Substitutions in an antibody Fv directed at GlnB-like protein 2

The target was the nitrogen fixation nifHD region GlnB-like protein 2 of Methanobacterium ivanovii.

Target sequence: MKEIIAIIRPNKINRTKEVLDALGFSSMTANAVFGRGRQKAIVGEVTFAIQNKDLREEEGSMRYIPKRMISLVVPDEDASLVVESIMKVNKTGQIGDGKIFVCPIEDAVRVRTKESGEDAIL

Starting Fv: VH: QVQLQQWGAGLLKPSETLSLTCAVYGGSFNYYYWSWIRQPPGKGLEWIGEINHSGSTNYNPSLKSRVTMSVDTSKNQFSLKVSSVTAADTAVYFCAREPQPHVPAFVWGKGTTVTVSS VL: QSVLTQPPSASGTPGQRVSISCSGSSSNIGRTNVWWYQQLPGTAPKLLIFVNDFRPSGVPDRFSGSKSGTSASLAISGLRSEDEADYYCAAEDSSLDMNVFGTGTKVTVL

In silico complex, binder last:
């Protein structure tokens, strides 16, 4: 199993969801997040900075751009299809198109039924 | 890489029952839907039906009265039976994997030729 | 009758563009997405286009798909001799509660 994590533009989220739904991948999580540009991110220290607009105006401060994060878990054989589909929707050729992480998942367990592995992500 | 391997009797007489099996290798059996599609000689593709690992089926309404699909989850196999065959059932039969119910197939078996003699 | 109608044949010379139509209805193409398959002689169908205009890995970009209303189209630009095959559209049909295939189009390279 693979977890696919896509960090993409807010205005591309609905079309990305539509394409994934059309392929039958309806079970996904989506969150509002902030992405750092070309400068190194200080992950974990910026929770309050997301809520504070004044940090965007400071000279030399980190600049965070609103993004959307989509997460879904799929069988290994579907990972490339999902990645290619997300890329097709989101690629403009410009900075800010986003990133896709393909993460191995060792196991999954459905809380309601105790199903495990791929049965848990049905 | 998922692979579908199919087999079954290739030559039948009218009124016999066609029986085909498809084995699934290198991929999940339970996550997907499994389908059969047939193609008469020189003609187009006809969707026959789909089944999941729990035995839930959906059949082409024009064939439903003669078609039965089944699964053997212990062997990662699914099967097709077509009763009361005629020459019109002469075709190449393909097994296939559907990502979800009613989502067209992404992966196809190599096909099995079935001939119903006259 | 087939639910999705395609022209029975299309032809072109190497380098030309060939288009194949797929005509459906509001119960299929009008509300869902279109898949395209290529079938080389003596082989199983191979997925060529999914979700109207997406190409799987390994499919050349000279193949393109589109959808408008209740119809879809496959275009082959820069036609090559290896493109000589049968082409099928497919979609879900909500009235029949099944996947349906087009009537098929034989592409001949002259």
């Amino acid at each position: 199993m693979k977890e696919i994590i896509a960090i993409i533009r807010p205005n591309k989220i609905n079309r990305t969801k539509e394409v994934l739904d059309a392929l039958g991948f309806s079970s996904m999580t989506a969150n509002a997040v902030f992405g750092r540009g070309r400068q190194k991110a200080i992950v974990g220290e910026v929770t309050f900075a997301i809520q504070n607009k004044d940090l965007r105006e400071e000279e030399g401060s980190m600049r965070y751009i609103p993004k959307r994060m989509i997460s879904l878990v799929v069988p290994d054989e579907d990972a490339s299809l999902v990645v290619e589909s997300i890329m097709k929707v989101n690629k403009t050729g410009q900075i800010g198109d986003g990133k896709i992480f393909v993460c191995p998942i060792e196991d999954a367990v459905r809380v309601r039924t105790k199903e495990s592995g791929e049965d848990a992500i049905l | 890489q998922v692979q579908l391997q199919q087999w079954g009797a290739g030559l039948l007489k009218p009124s016999e029952t066609l029986s085909l099996t498809c084995a699934v290798y290198g991929g999940s059996f339970n996550y997907y839907y499994w389908s059969w599609i047939r193609q008469p000689p020189g003609k187009g593709l006809e969707w026959i039906g789909e089944i999941n690992h729990s035995g839930s089926t959906n059949y082409n309404p024009s064939l439903k009265s003669r078609v039965t699909m089944s699964v053997d989850t212990s062997k990662n196999q699914f099967s097709l039976k077509v009763s009361s065959v005629t020459a019109a059932d002469t075709a190449v039969y393909f097994c296939a994997r559907e990502p979800q119910p009613h989502v067209p197939a992404f992966v196809w078996g190599k096909g099995t030729t079935v001939t119903v003699s006259s | 009758q087939s639910v999705l109608t395609q022209p029975p044949s299309a032809s072109g010379t190497p380098g030309q563009r060939v288009s194949i139509s797929c005509s459906g209805s509001s119960s299929n193409i009008g509300r869902t997405n279109v898949w395209w398959y290529q079938q080389l002689p003596g082989t199983a169908p191979k997925l060529l286009i999914f979700v109207n205009d997406f190409r799987p890995s390994g499919v050349p970009d000279r193949f393109s798909g589109s959808k408008s209303g209740t119809s879809a189209s496959l275009a082959i630009s820069g036609l090559r001799s290896e493109d000589e095959a049968d082409y099928y559209c497919a979609a879900e049909d909500s009235s029949l509660d099944m996947n349906v295939f087009g009537t098929g189009t034989k592409v001949t390279v002259l």

The site was mostly helical. Its nonpolar residues included V19, A22, L23, F25, P75, L81, I121 and L122, accompanied by the acidic E77, D78, E84, E118 and D119 and the basic R15 and K88. Target residues carry no prefix here, while H: and L: mark the binder's heavy and light chains, each numbered sequentially rather than by an antibody scheme. Every structure and binding effect described was predicted by computation, not measured.

Design 1 applied H:G27->H + H:Q100->S + L:F54->R to the starting Fv, the current lead at the outset. H:G27 had grazed E77, H:Q100 had rested on G24, and L:F54 had lain against V19, S85, K88 and V89. Predicted affinity decreased sharply, and the set was dropped. The complex could not be modelled reliably. Placing arginine near two valines and a lysine may have hurt, but the three effects could not be separated.

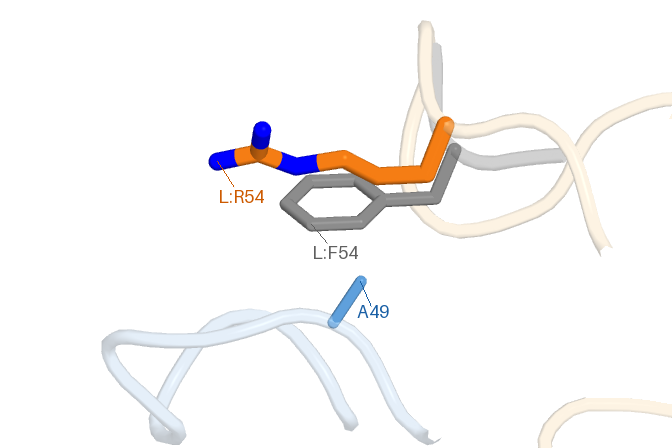
L:F54->R near target A49, with the old binder overlaid on the new pose and, as in all close-ups, the old side chain gray, the new one orange and target residues blue. In every panel, a dashed line is a polar contact in that particular model; the discussion ignores those that don't recur across predictions.

Design 2 made L:R55->Y in CDR-L2, where the arginine had sat near the similarly charged K88. Predicted binding was essentially unchanged, so arginine stayed. The tyrosine only brushed K88, H:R97 gained a salt bridge to D78, and L:F54 lost touch with S85. The apparent charge repulsion had probably cost little.

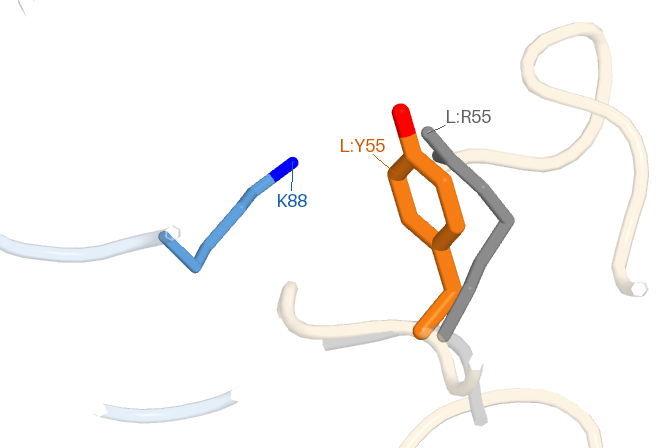
L:R55->Y beside target K88.

Design 3 introduced H:P99->L in CDR-H3, replacing a proline in marginal contact with L23. It was a better predicted binder and became the current lead. The leucine settled against F25, suggesting that a longer aliphatic side chain could cover nonpolar surface beyond the proline's reach.

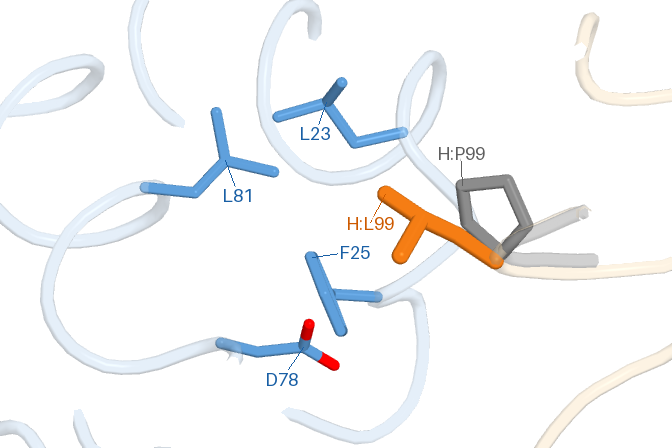
H:P99->L with target L23, F25, D78 and L81.

Design 4 carried L:N33->P in CDR-L1, where the asparagine had just reached A22. It came out behind in the prediction and was discarded. Proline sat more closely against A22, and L:S57 gained a hydrogen bond to E84, so the contacts did not explain the loss. Proline's restricted backbone may have suited this loop poorly.

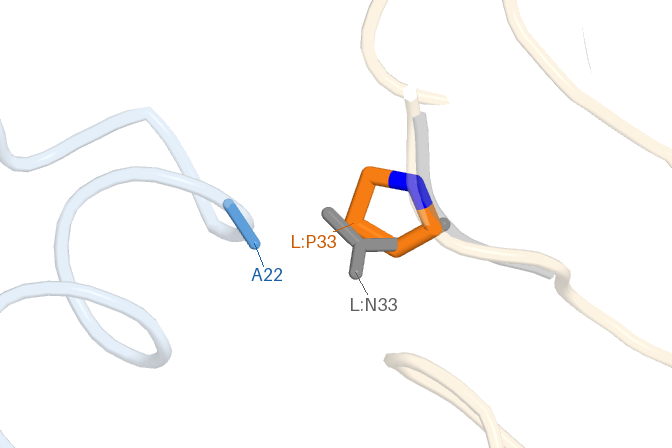
L:N33->P next to target A22.

Design 5 combined H:A105->Y + L:R31->K + L:F54->L. The first two positions had made no consistent contact, while L:F54 had touched V19, K88 and V89. Predicted affinity increased, and all three entered the current lead. H:Y105 met L81, L:K31 stayed clear of the target, and L:L54 kept only V19. H:L99 also reached L81 and L:S57 hydrogen-bonded to E84, while H:F106 left L23 and L81, and L:F50 left L81. Repacking around L81 may have helped, though no substitution could be credited alone.

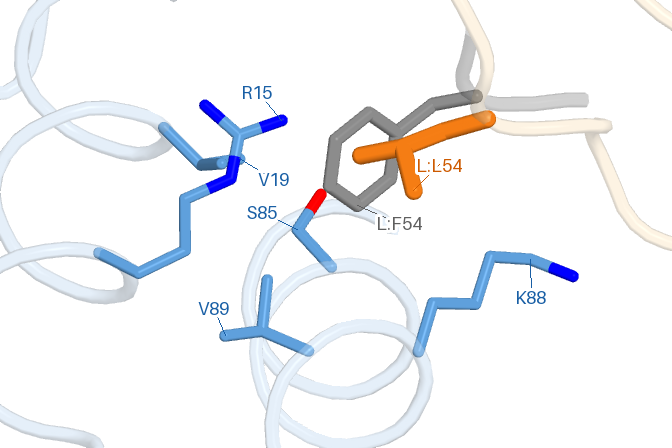
L:F54->L among target R15, V19, S85, K88 and V89.

Design 6 made H:Q100->A in CDR-H3, shortening the residue that lay against G24. It was superior by the score and took over as the current lead. Alanine only skimmed L23 and G24. Perhaps confining a flexible, polar glutamine there without a hydrogen bond to the target had cost more than its contact returned.

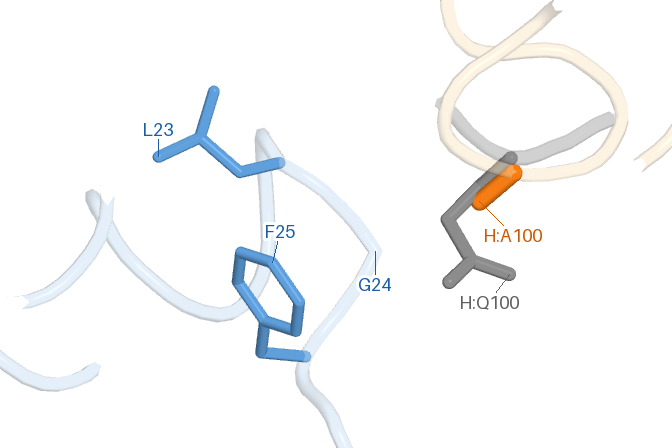
H:Q100->A with target L23, G24 and F25.

Design 7 tested H:S28->H in CDR-H1. The serine had hydrogen-bonded to E118 and, through its backbone, to E77. The substitution was predicted to diminish binding and was not kept. Histidine lay against both glutamates and hydrogen-bonded to each, and further contacts appeared elsewhere. These gains left the result unexplained, although fitting a ring into this spot may have carried a cost.

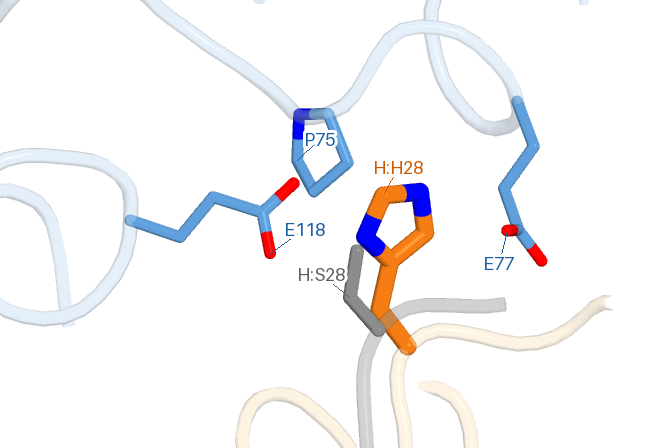
H:S28->H with target P75, E77 and E118.

Design 8 brought together H:W34->Y + H:Y105->P + L:T32->N. Of the old residues, only H:Y105 had a regular target partner, L81. The prediction was about level with the current lead, which stood. None of the new residues engaged the target steadily. H:L99 lost F25 and L81, whereas hydrogen bonds formed from H:N30 to D119 and from H:Y31 to the K40 backbone. Gains in CDR-H1 may have offset losses in CDR-H3.

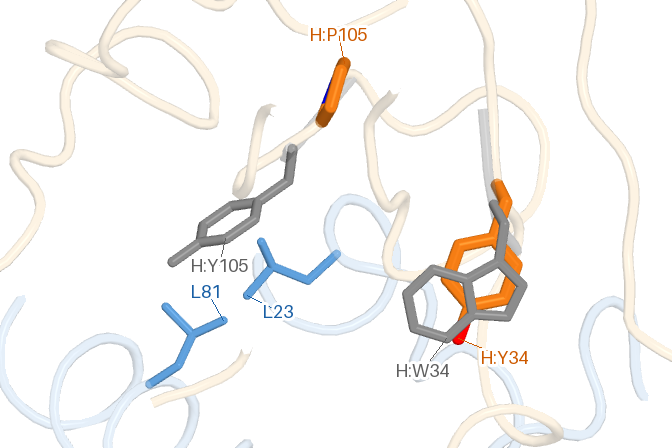
H:Y105->P + H:W34->Y with target L23 and L81.

Design 9 used H:S28->K, again replacing the serine bonded to E77 and E118. It was a poorer predicted binder, and serine remained. Lysine formed a salt bridge with E118, but the backbone bond to E77 disappeared, as did that from L:S57 to E84. Together with design 7, this suggested that small size mattered more here than complementary charge.

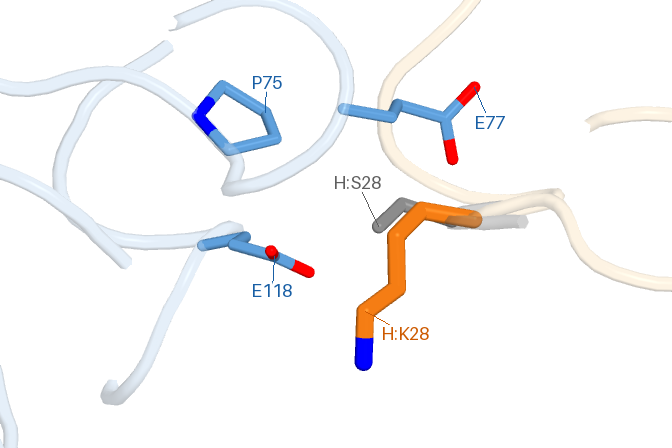
H:S28->K near target P75, E77 and E118.

Design 10 comprised H:N30->T + H:S56->N + H:P104->L. H:N30 had lightly touched D119 and L122, and the others had no lasting contact. Predicted affinity hardly moved, and none was adopted. H:T30 hydrogen-bonded to D119, while the other two stayed off the target. H:R97 gained a salt bridge to D78, but L:V51 lost V19 and L:S57 its backbone bond to E84, possibly an even trade.

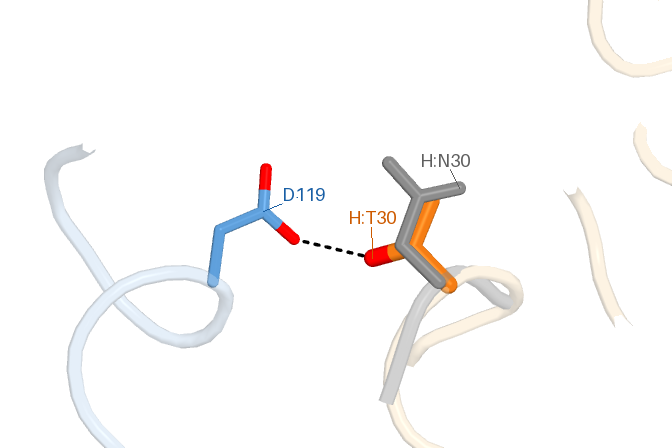
H:N30->T beside target D119.

Design 11 placed H:R97->H at the base of CDR-H3, where arginine had formed a salt bridge with E77. It was inferior by the score and was set aside. Histidine held no stable contact with the target. Being shorter and mostly uncharged at neutral pH, it probably could not replace the ion pair.

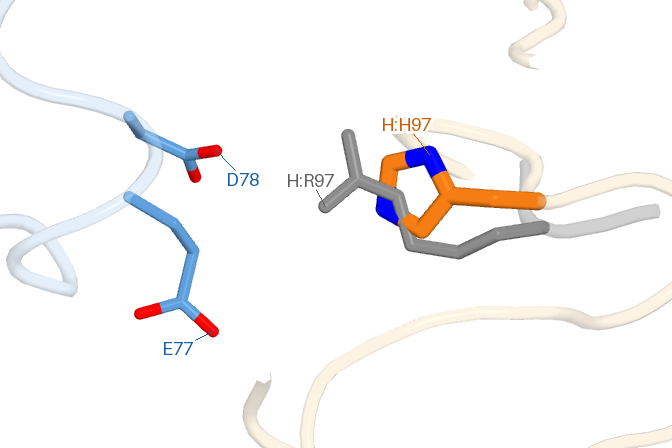
H:R97->H with target E77 and D78.

Design 12 made H:L99->Y, exchanging the leucine nestled among L23, F25 and L81. It came out far behind in the prediction, and leucine was retained. Tyrosine kept F25 and L81 and added a hydrogen bond to D78, but lost L23. Its rigid, polar-tipped ring likely fitted this nonpolar patch too poorly for a hydrogen bond to compensate.

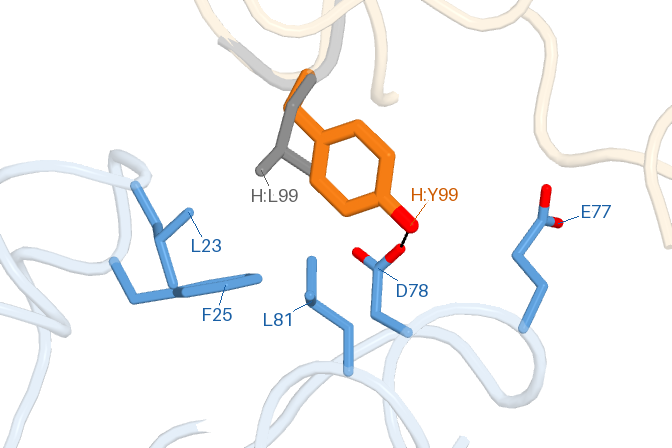
H:L99->Y among target L23, F25, E77, D78 and L81.

Design 13 joined H:Y31->I + H:Y32->N + H:A100->E. H:Y31 had covered P75, I121 and L122, H:Y32 had lain along E77 and D78 with a hydrogen bond to the latter, and H:A100 had grazed L23 and G24. Predicted affinity decreased greatly, leaving the current lead in place. H:I31 touched P75 and E118, H:N32 disengaged, and H:E100 met G24. The salt bridge from H:R97 to E77 also vanished. Losing both aromatic rings was a plausible cause, though adding glutamate against an acid-rich site may have contributed.

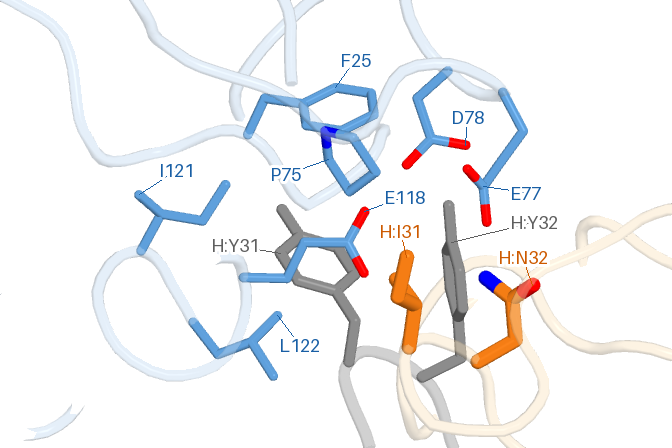
H:Y31->I + H:Y32->N with target F25, P75, E77, D78, E118, I121 and L122.

Design 14 tried L:L54->N in CDR-L2, where leucine had contacted V19 and K88. This gave a poorer predicted binder, which was dropped. Asparagine made only glancing contact with R15, V19 and K88, and L:S57 lost a hydrogen bond to E84. Despite gains elsewhere, the surface around V19 seemed to prefer a nonpolar partner.

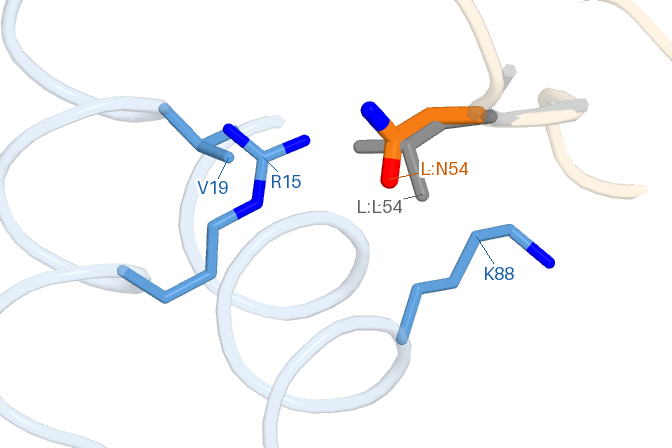
L:L54->N near target R15, V19 and K88.

Design 15 introduced H:P101->K at a CDR-H3 position without persistent target contact. It was predicted to boost binding and became the current lead. Lysine likewise found no steady partner, but H:Y105 now reached L23. Direct contacts therefore offered no explanation; a more flexible loop or long-range attraction to the target's acidic residues might have been responsible.

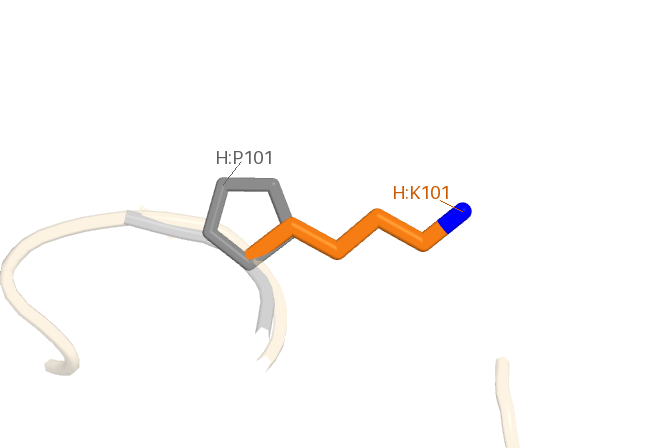
H:P101->K, with no target residue near enough to draw.

Design 16 combined H:N30->I + H:S56->N + H:Y105->P. H:N30 had brushed D119 and L122, H:S56 had no regular partner, and H:Y105 had rested on L23 and L81. The set was inferior by the score and was not carried forward. H:I30 remained marginal, neither H:N56 nor H:P105 engaged the target, and H:L99 lost L81. Uncovering L81 may have hurt, but design 8 had tolerated the same proline in another background, so the cause stayed uncertain.

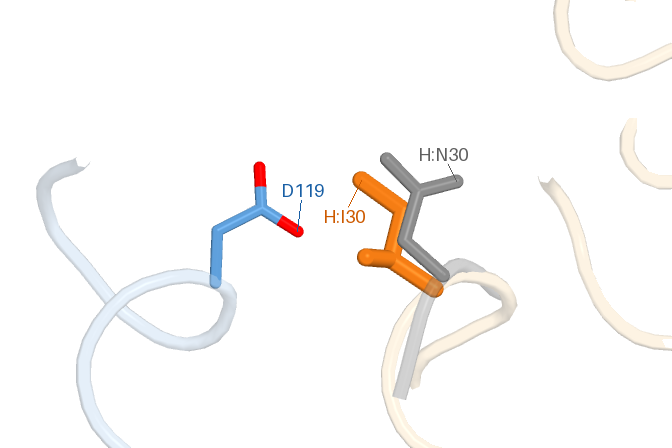
H:N30->I beside target D119.

Design 17 made L:N33->V, replacing the asparagine in faint contact with A22. Predicted binding stayed much the same, and the current lead was kept. Valine fitted against A22 and L:F50 reached K88, while H:Y105 lost L23. As in design 4, closer contact with A22 appeared to bring no net benefit.

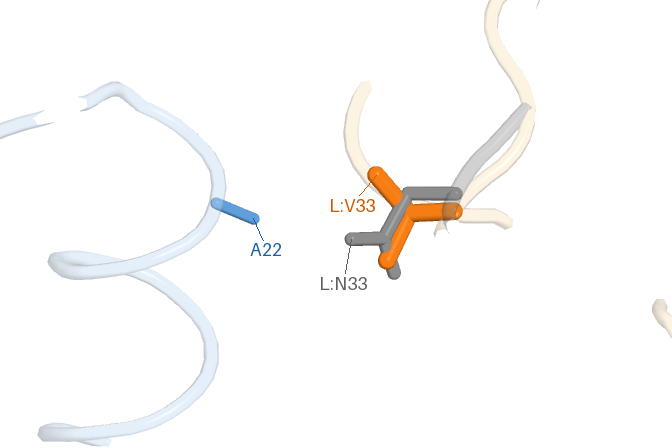
L:N33->V next to target A22.

The best overall was design 15, a far better predicted binder than the starting Fv, with a confidently modelled interface. It carried H:P99->L + H:Q100->A + H:P101->K + H:A105->Y + L:R31->K + L:F54->L.

Final Fv: VH: QVQLQQWGAGLLKPSETLSLTCAVYGGSFNYYYWSWIRQPPGKGLEWIGEINHSGSTNYNPSLKSRVTMSVDTSKNQFSLKVSSVTAADTAVYFCARELAKHVPYFVWGKGTTVTVSS VL: QSVLTQPPSASGTPGQRVSISCSGSSSNIGKTNVWWYQQLPGTAPKLLIFVNDLRPSGVPDRFSGSKSGTSASLAISGLRSEDEADYYCAAEDSSLDMNVFGTGTKVTVL

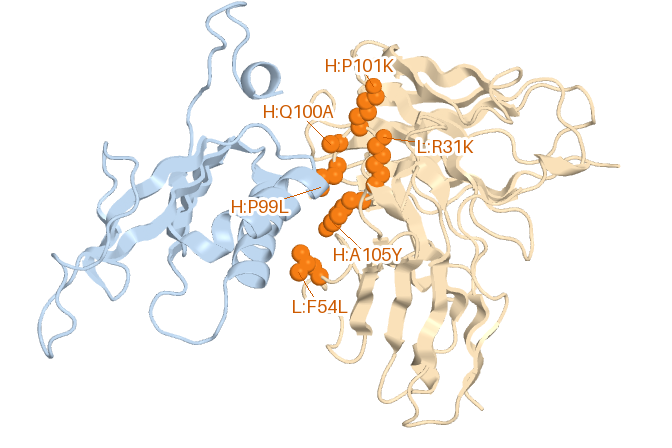
The whole final complex, with the target pale blue, the binder pale orange and side chains that differ from the start as orange spheres.

The predictions favored a binder that covered the nonpolar patch of L23, F25 and L81 with well-fitted side chains. H:L99 outperformed both proline and tyrosine there, and was joined by H:V103, H:Y105, L:W35, L:F50 and L:V51, although the contribution of H:Y105 was never isolated. A nonpolar L:L54 suited V19. Within CDR-H3, the small H:A100 was preferred to glutamine and H:K101 to proline, despite little direct contact.

Around that patch, the predictions favored keeping H:R97 paired with E77, the compact H:S28 bonded to E77 and E118, and probably the aromatic H:Y31 by P75, I121 and L122 and H:Y32 by E77 and D78. The final model also linked L:D53 to R15 and L:S57 to E84, though neither binder position was varied. The choices to avoid were bulky replacements for H:S28, histidine for H:R97, tyrosine for H:L99, proline for L:N33 and polar replacements for L:L54. An added hydrogen bond or salt bridge did not reliably raise predicted affinity.